# Single swaps in a nanobody against an S18 acetyltransferase

The target was ribosomal protein S18-alanine N-acetyltransferase from Actinomycetota, possibly one domain of it. The binder was a 113-residue nanobody, numbered sequentially rather than by an antibody scheme. All structures and binding outcomes here were computed, not measured.

Target sequence: MRKKHLEQVLEIERRAYPNPWSRSVFESELSQGITRSYIVALDGRAVVGYCGALYVIDEAHVTNIAVDPDWQRMHIGTRLLSGMVRRAWTRQIQAVTLEVRVSNFKAQRLYQKFGFQPAGVRKGYYQENNEDALIMWAYDIDSSEYHERVQGIEAQAGIVIESGRRRRHLWG

Starting nanobody: DVQLQASGGGSVQAGGSLRLSCVASQNVFSTSQSGWYRQVPGSQRERVALIYGDGTIYAGSVEGRFTISRDNAKNSIYLQMNNLKPEDSAVYYCRAFADRSYWGQGTQVTVSS

The two are predicted to dock like this:
Amino acid sequence: MRKKHLEQVLEIERRAYPNPWSRSVFESELSQGITRSYIVALDGRAVVGYCGALYVIDEAHVTNIAVDPDWQRMHIGTRLLSGMVRRAWTRQIQAVTLEVRVSNFKAQRLYQKFGFQPAGVRKGYYQENNEDALIMWAYDIDSSEYHERVQGIEAQAGIVIESGRRRRHLWG
Amino acid sequence: DVQLQASGGGSVQAGGSLRLSCVASQNVFSTSQSGWYRQVPGSQRERVALIYGDGTIYAGSVEGRFTISRDNAKNSIYLQMNNLKPEDSAVYYCRAFADRSYWGQGTQVTVSS
Repeated sequence: MRKKHLEQVLEIERRAYPNPWSRSVFESELSQGITRSYIVALDGRAVVGYCGALYVIDEAHVTNIAVDPDWQRMHIGTRLLSGMVRRAWTRQIQAVTLEVRVSNFKAQRLYQKFGFQPAGVRKGYYQENNEDALIMWAYDIDSSEYHERVQGIEAQAGIVIESGRRRRHLWG
Repeated sequence: DVQLQASGGGSVQAGGSLRLSCVASQNVFSTSQSGWYRQVPGSQRERVALIYGDGTIYAGSVEGRFTISRDNAKNSIYLQMNNLKPEDSAVYYCRAFADRSYWGQGTQVTVSS
């Protein structure tokens, strides 16, 4: 995620959340790249989803994950979560946690596919409707078994990881 | 506010056994995933064993030698460590994955050849 994406990210944010983050909050998060990571999913030039995480020691705490309601295509959530996990691997993260609405069964099934398991409930966490949050953890993301899980999910979703291309070096 | 207290570390000769205990101040182990990690100075804490729902996971280096167990009546988890090797020497930490991550203060295990 870069500043050029924020207009479209904010459009999704306003539609996805009852209390959306402001532009200044996103800009503050982007300026803290050591302890934060934010990614976008693109369809051509269009931002179709985004997610972010805070890194704390060996943990990643997902701050937001959203898909454009007009682009509710199969695999956008999978692409985002896969990308987030791959970012977490470069930071030697061993566990990931998130909160999800207890009524959001689609998201919960996606997280369970990625090895997240329930670990508790925060009562009335979502203030607009007093809805509970389910707390979930994936606690073995650094294992070889988990790497194979993610690769299998990506293959089933048709996600291609283009890692064999030569990278441009700015400093030599 | 959950507190975890690890104990049962000590010095043992290679091939020996130790049993680690972790007691929680609240009933956290019956409803959360938990386990044991270890740390050698200068390294990241590494996962040794986890217990969750109906299952357990072990690091490959300890599989077959270590057994994690849980006693919900005592708010405790245990690590039975058999056939100990010098490379098992570390500070061992218990951990619970609940509303947030909770850590014990650690217990030293030293295995001499």

The nanobody's CDR3 lay against the target's strands. Its Phe97 packed on target Trp137 and Tyr139, its Arg95 formed salt bridges with Asp58 and Glu59, and the backbones of its Ala98 and Asp99 hydrogen-bonded to Trp137 and Arg122, respectively. Binder Gln33, Leu50 and Tyr52 also gathered around target Tyr139, while framework Arg47 paired with target Asp142.

Each step compared a swap in the binder with the reference, the best design so far, initially this one.

## Step 1: Ile57Tyr

Once Ile57Tyr was introduced, the nanobody became a weaker predicted binder. Ile57, in CDR2, had only grazed target Tyr139 and Asp140. The variant could not be placed reliably, so its contacts offered no explanation.

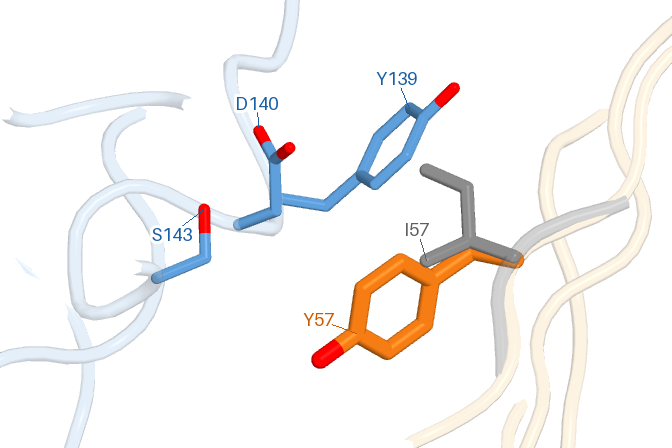
Ile57Tyr overlaid on the reference pose near target Tyr139, Asp140 and Ser143, with the old side chain gray, the new one orange and target residues blue. These views use one predicted model apiece and draw its polar contacts as dashes; only those that persist from model to model count as bonds in the text.

## Step 2: Asp99Arg

Asp99Arg seemed to diminish predicted affinity. This CDR3 residue had bonded to target Arg122 through its backbone, and the variant had no dependable pose. Placing a positive charge beside Arg122 may have caused repulsion.

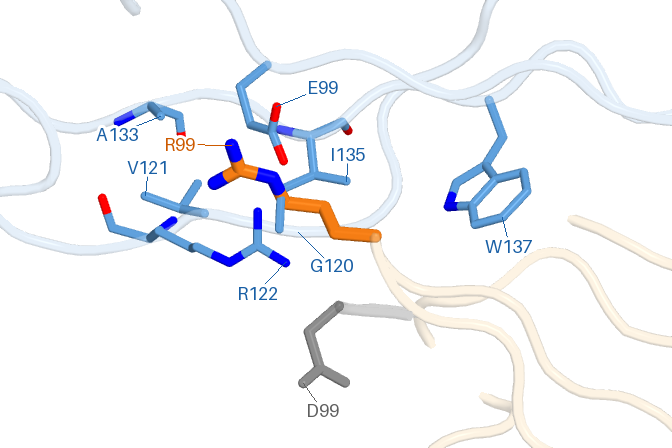
Asp99Arg overlaid on the reference pose near target Arg122, Ile135 and Trp137.

## Step 3: Leu50Ile

The computed verdict on Leu50Ile was a loss. Leu50, in CDR2, had packed against target Tyr139, whereas the variant's placement was uncertain. Isoleucine is similarly hydrophobic but branches nearer the backbone, so shape probably mattered.

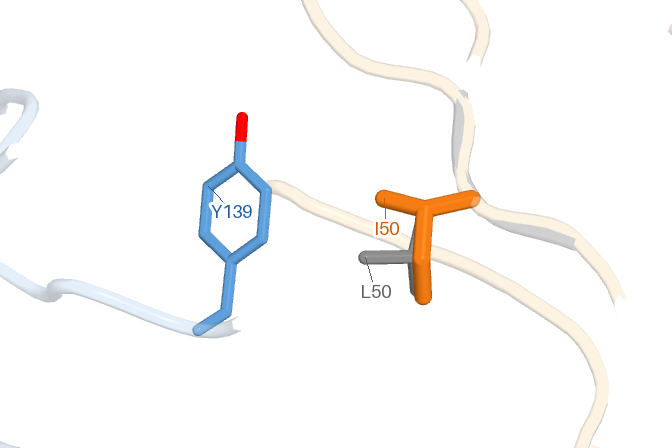
Leu50Ile overlaid on the reference pose beside target Tyr139.

## Step 4: Asp99Asn

With Asp99Asn, binding was expected to decrease relative to the reference. No trustworthy pose emerged, although asparagine could in principle keep the backbone bond to target Arg122. Both replacements removed a negative charge, suggesting that the aspartate helped electrostatically.

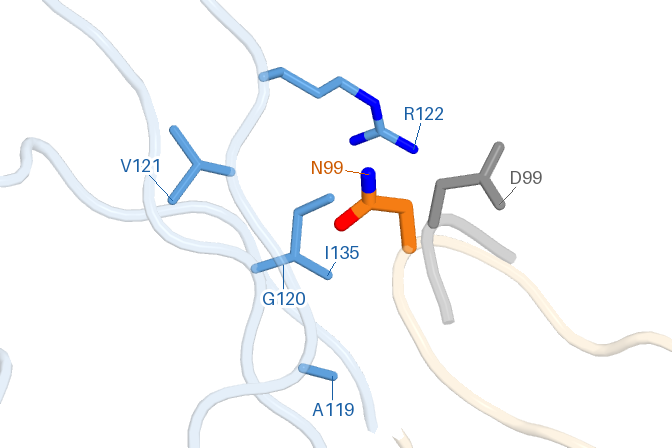
Asp99Asn overlaid on the reference pose near target Val121, Arg122 and Ile135.

## Step 5: Phe97Tyr

Under Phe97Tyr, modelled affinity went down. The CDR3 phenylalanine had rested on target Trp137 and Tyr139, but the variant was not confidently positioned. The added hydroxyl may have been too bulky or polar for that aromatic patch.

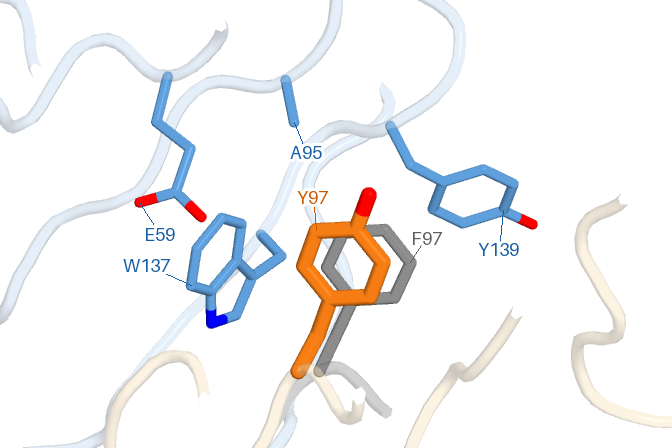
Phe97Tyr with target Glu59, Ala95, Trp137 and Tyr139.

## Step 6: Thr31Ile

Thr31Ile amounted to a downgrade in predicted binding. Thr31, in CDR1, had merely brushed target Ala119, too little contact to explain why the variant lacked a reliable pose. The starting design remained the reference.

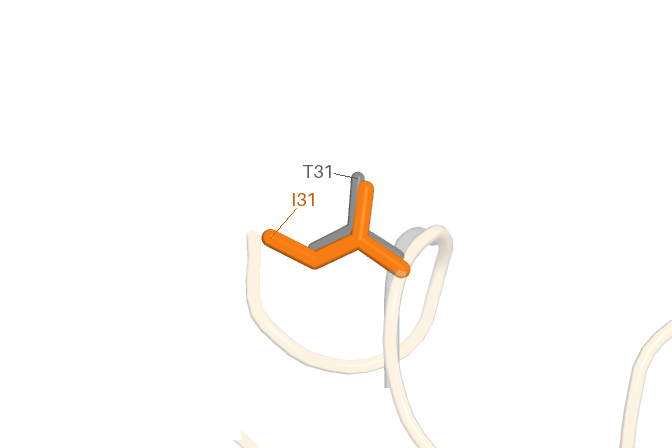
Thr31Ile overlaid on the reference pose, with no target residue close enough to draw.

## Step 7: Gln33Gly

Once Gln33Gly was introduced, the nanobody became a tighter predicted binder. The CDR1 glutamine had hydrogen-bonded to the backbone of target Pro118 and packed on Tyr139. Glycine instead bonded to Tyr139 through its own backbone, and binder Ser32 settled against target Ala119. Removing the side chain apparently let the loop approach more closely. This variant became the reference.

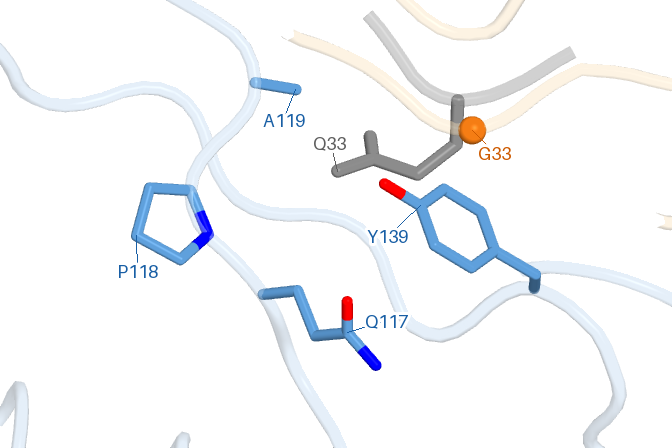
Gln33Gly with target Gln117, Pro118, Ala119 and Tyr139.

## Step 8: Arg95Leu

Arg95Leu appeared to cut predicted affinity sharply. Leucine could not replace the CDR3 arginine's salt bridges to target Asp58 and Glu59, and no credible pose remained. That acidic pair probably needed a positive partner.

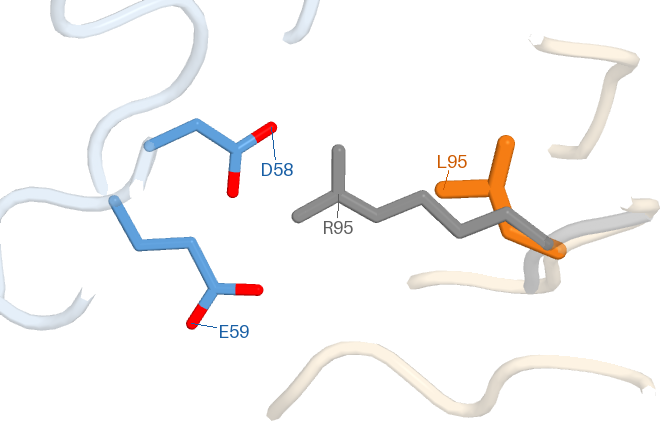
Arg95Leu overlaid on the reference pose beside target Asp58 and Glu59.

## Step 9: Asp99Arg

Asp99Arg, now on the Gly33 background, drew a computed verdict of a large loss. The reference had the backbone bond to target Arg122, while the variant again could not be placed dependably, consistent with the same charge mismatch.

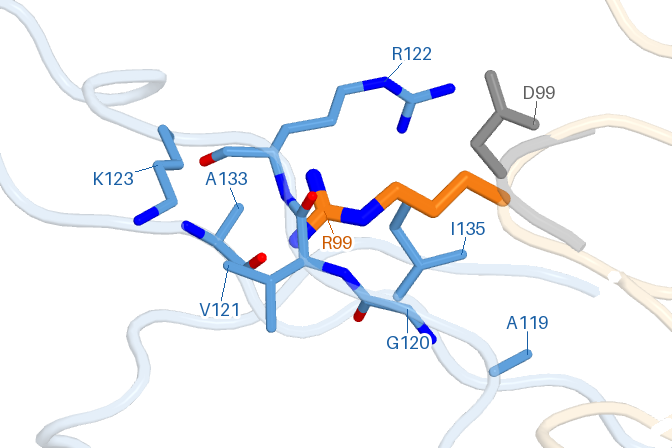
Asp99Arg overlaid on the reference pose near target Arg122, Lys123 and Ile135.

## Step 10: Ser101Arg

With Ser101Arg, binding was expected to fall far below the reference. The CDR3 serine had hydrogen-bonded to target Glu59 and packed on Trp137, and the variant's pose was unresolved. Although arginine complements glutamate in charge, it may have been too large here.

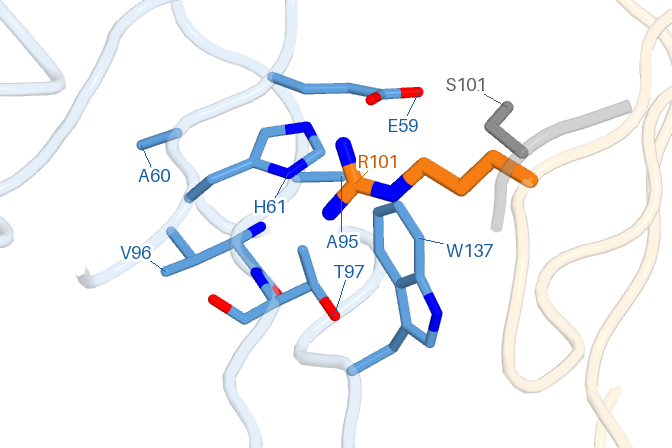
Ser101Arg overlaid on the reference pose near target Glu59, His61, Thr97 and Trp137.

## Step 11: Phe97Met

Under Phe97Met, modelled affinity went up. Methionine kept the packing on target Trp137 and Tyr139 and added a backbone hydrogen bond to Tyr139. Its flexible, nonpolar chain may have fitted better than either rigid ring.

Elsewhere, binder Tyr52 gained packing and a hydrogen bond with target Asp140, and binder Arg47 shifted its packing from Asp140 to Gln94. Binder Ser32 lost its contact with Ala119, and binder Arg45 its backbone bond to Gln94. The swap was carried forward.

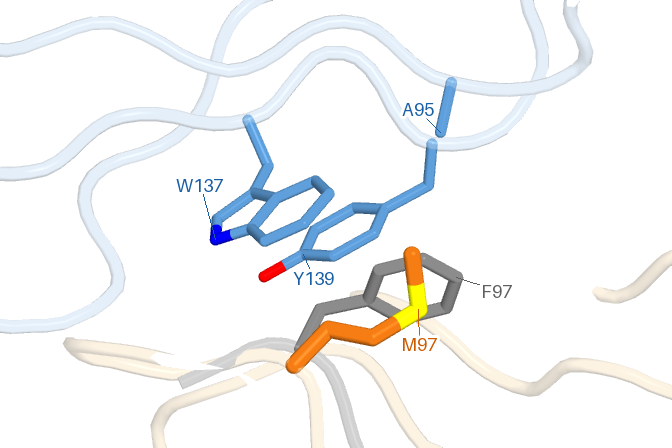
Phe97Met with target Ala95, Trp137 and Tyr139.

## Step 12: Thr31Val

Thr31Val was best read as neutral for predicted binding, and was not kept. Both residues only skimmed target Pro118 and Ala119. Isoleucine had been tried on a different reference, so the contrast could not be assigned to size alone.

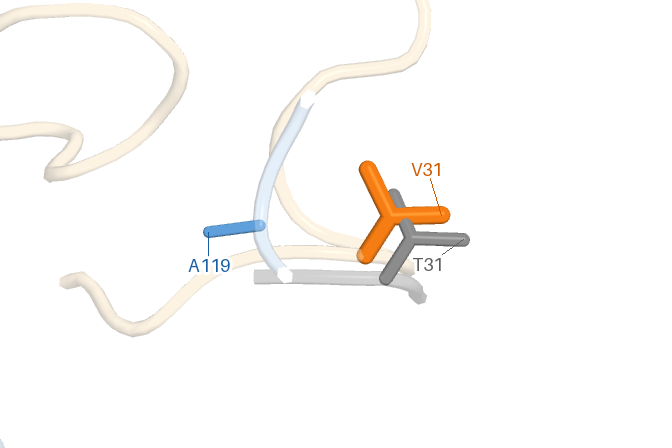
Thr31Val beside target Ala119.

## Step 13: Ile57Lys

Once Ile57Lys was introduced, the nanobody became a tighter binder in the model. Isoleucine had made only glancing contact with target Ser143. Lysine formed salt bridges with target Asp140 and Glu145 and packed on Asp140 and Trp171, while binder Ser32 regained Ala119. A long, positive side chain plausibly suited this acidic patch as neither isoleucine nor tyrosine could. This became the reference.

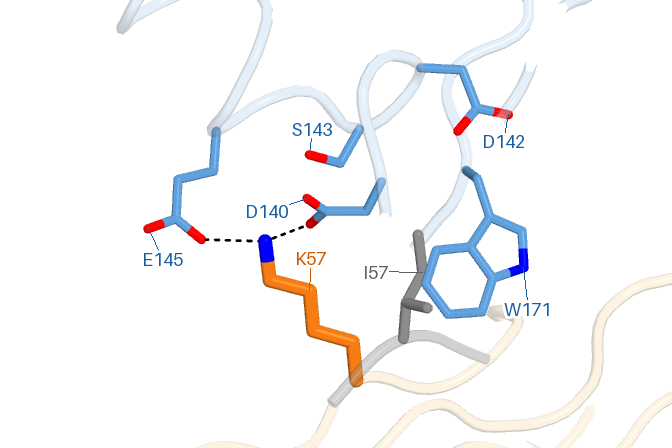
Ile57Lys with target Asp140, Asp142, Ser143, Glu145 and Trp171.

## Step 14: Gly53Lys

Gly53Lys seemed to leave predicted affinity intact. The CDR2 glycine had lain just within reach of target Gln117, and lysine found no stable partner. Binder Arg47 gained a hydrogen bond to target Gln94 and a salt bridge to Asp140, but binder Ser32, Tyr52 and Arg95 lost packing on Ala119, Asp140 and Glu59, respectively. These shifts may have cancelled out, and the reference stood.

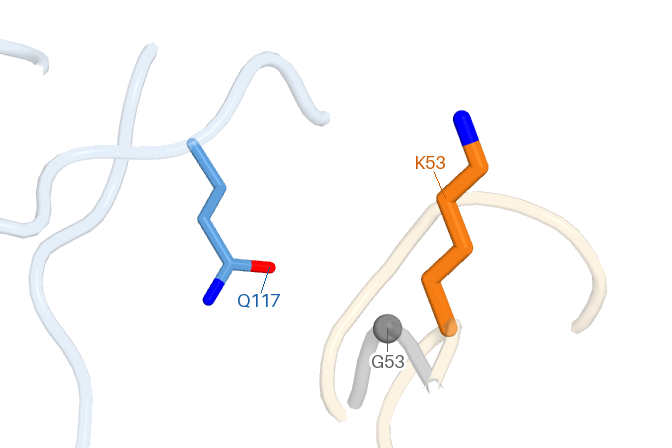
Gly53Lys beside target Gln117.

## Step 15: Tyr58Gln

The computed verdict on Tyr58Gln was neutral. Both side chains at this CDR2 position scarcely met target Trp171 and Gly172, so the ring probably contributed little. The reference was unchanged.

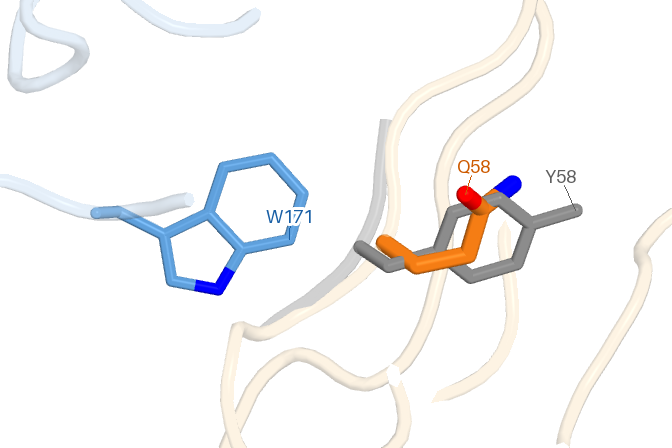
Tyr58Gln beside target Trp171.

## Step 16: Gly33Val

With Gly33Val, binding was expected to drop steeply from the reference. Valine packed on target Tyr139 but gave up the backbone bond to it. Binder Ser32 also lost target Ala119, and binder Tyr52 lost its hold on Asp140. Like glutamine, valine probably held the loop away from the surface.

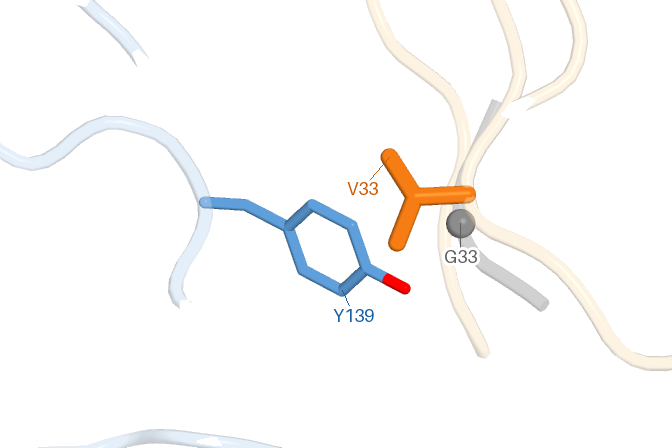
Gly33Val beside target Tyr139.

## Step 17: Tyr52Glu

Under Tyr52Glu, modelled affinity went down heavily. The CDR2 tyrosine had packed on target Tyr139 and Asp140 and hydrogen-bonded to Asp140, whereas glutamate kept only the Tyr139 packing. Binder Leu50 gained contact with Tyr139, but binder Ser32 and Arg95 lost packing on Ala119 and Glu59. Replacing a hydrogen-bond donor with a negative charge beside Asp140 was a likely cause.

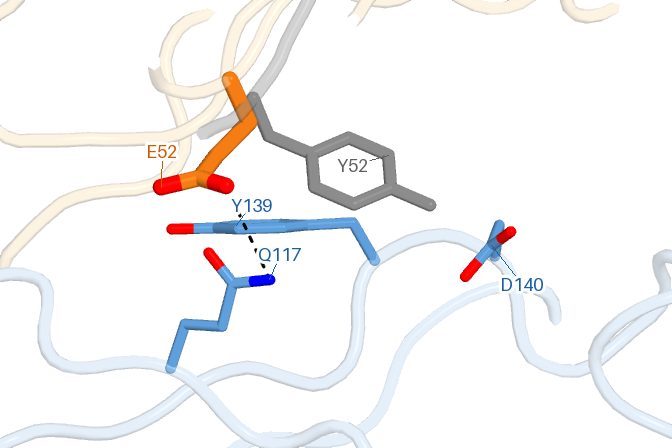
Tyr52Glu with target Gln117, Tyr139 and Asp140.

## The final design and what the target favored

The best design combined Gln33Gly, Phe97Met and Ile57Lys. It was predicted to bind far better than the start, with a confidently modelled interface.

Final nanobody: DVQLQASGGGSVQAGGSLRLSCVASQNVFSTSGSGWYRQVPGSQRERVALIYGDGTKYAGSVEGRFTISRDNAKNSIYLQMNNLKPEDSAVYYCRAMADRSYWGQGTQVTVSS

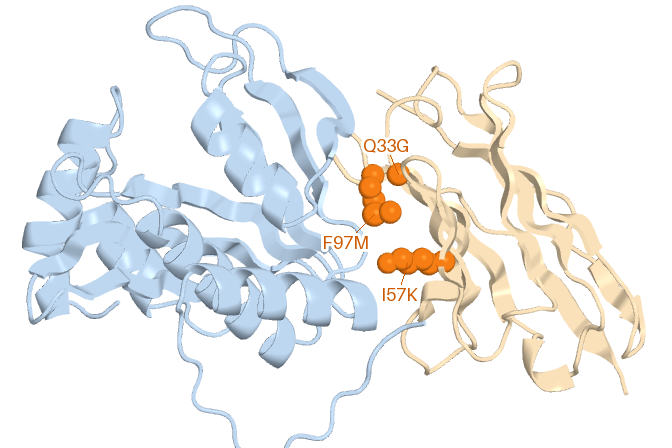
The final complex, with the target pale blue, the binder pale orange and side chains that differ from the start as orange spheres.

The predictions favored a close fit around target Trp137 and Tyr139: glycine at binder position 33 and flexible, nonpolar methionine at 97, each bonding to Tyr139 through its backbone, with tyrosine at 52 reaching Asp140. Leucine was preferred over isoleucine at 50, though tested only at the start; it finally packed on target Trp171.

They also favored positive charge where it met an acidic partner: binder Arg95 at target Asp58 and Glu59, Lys57 at Asp140 and Glu145, and the untested Arg47 at Asp142. Binder position 99 did best as aspartate beside target Arg122, and 101 as a small, polar serine beside Glu59.

Swaps at the peripheral binder positions 31, 53 and 58 brought no predicted gain. The models argued against a side chain at 33, isoleucine at 31, tyrosine at 57 or 97, an acid at 52, arginine at 101, and removing the charge at 95 or 99.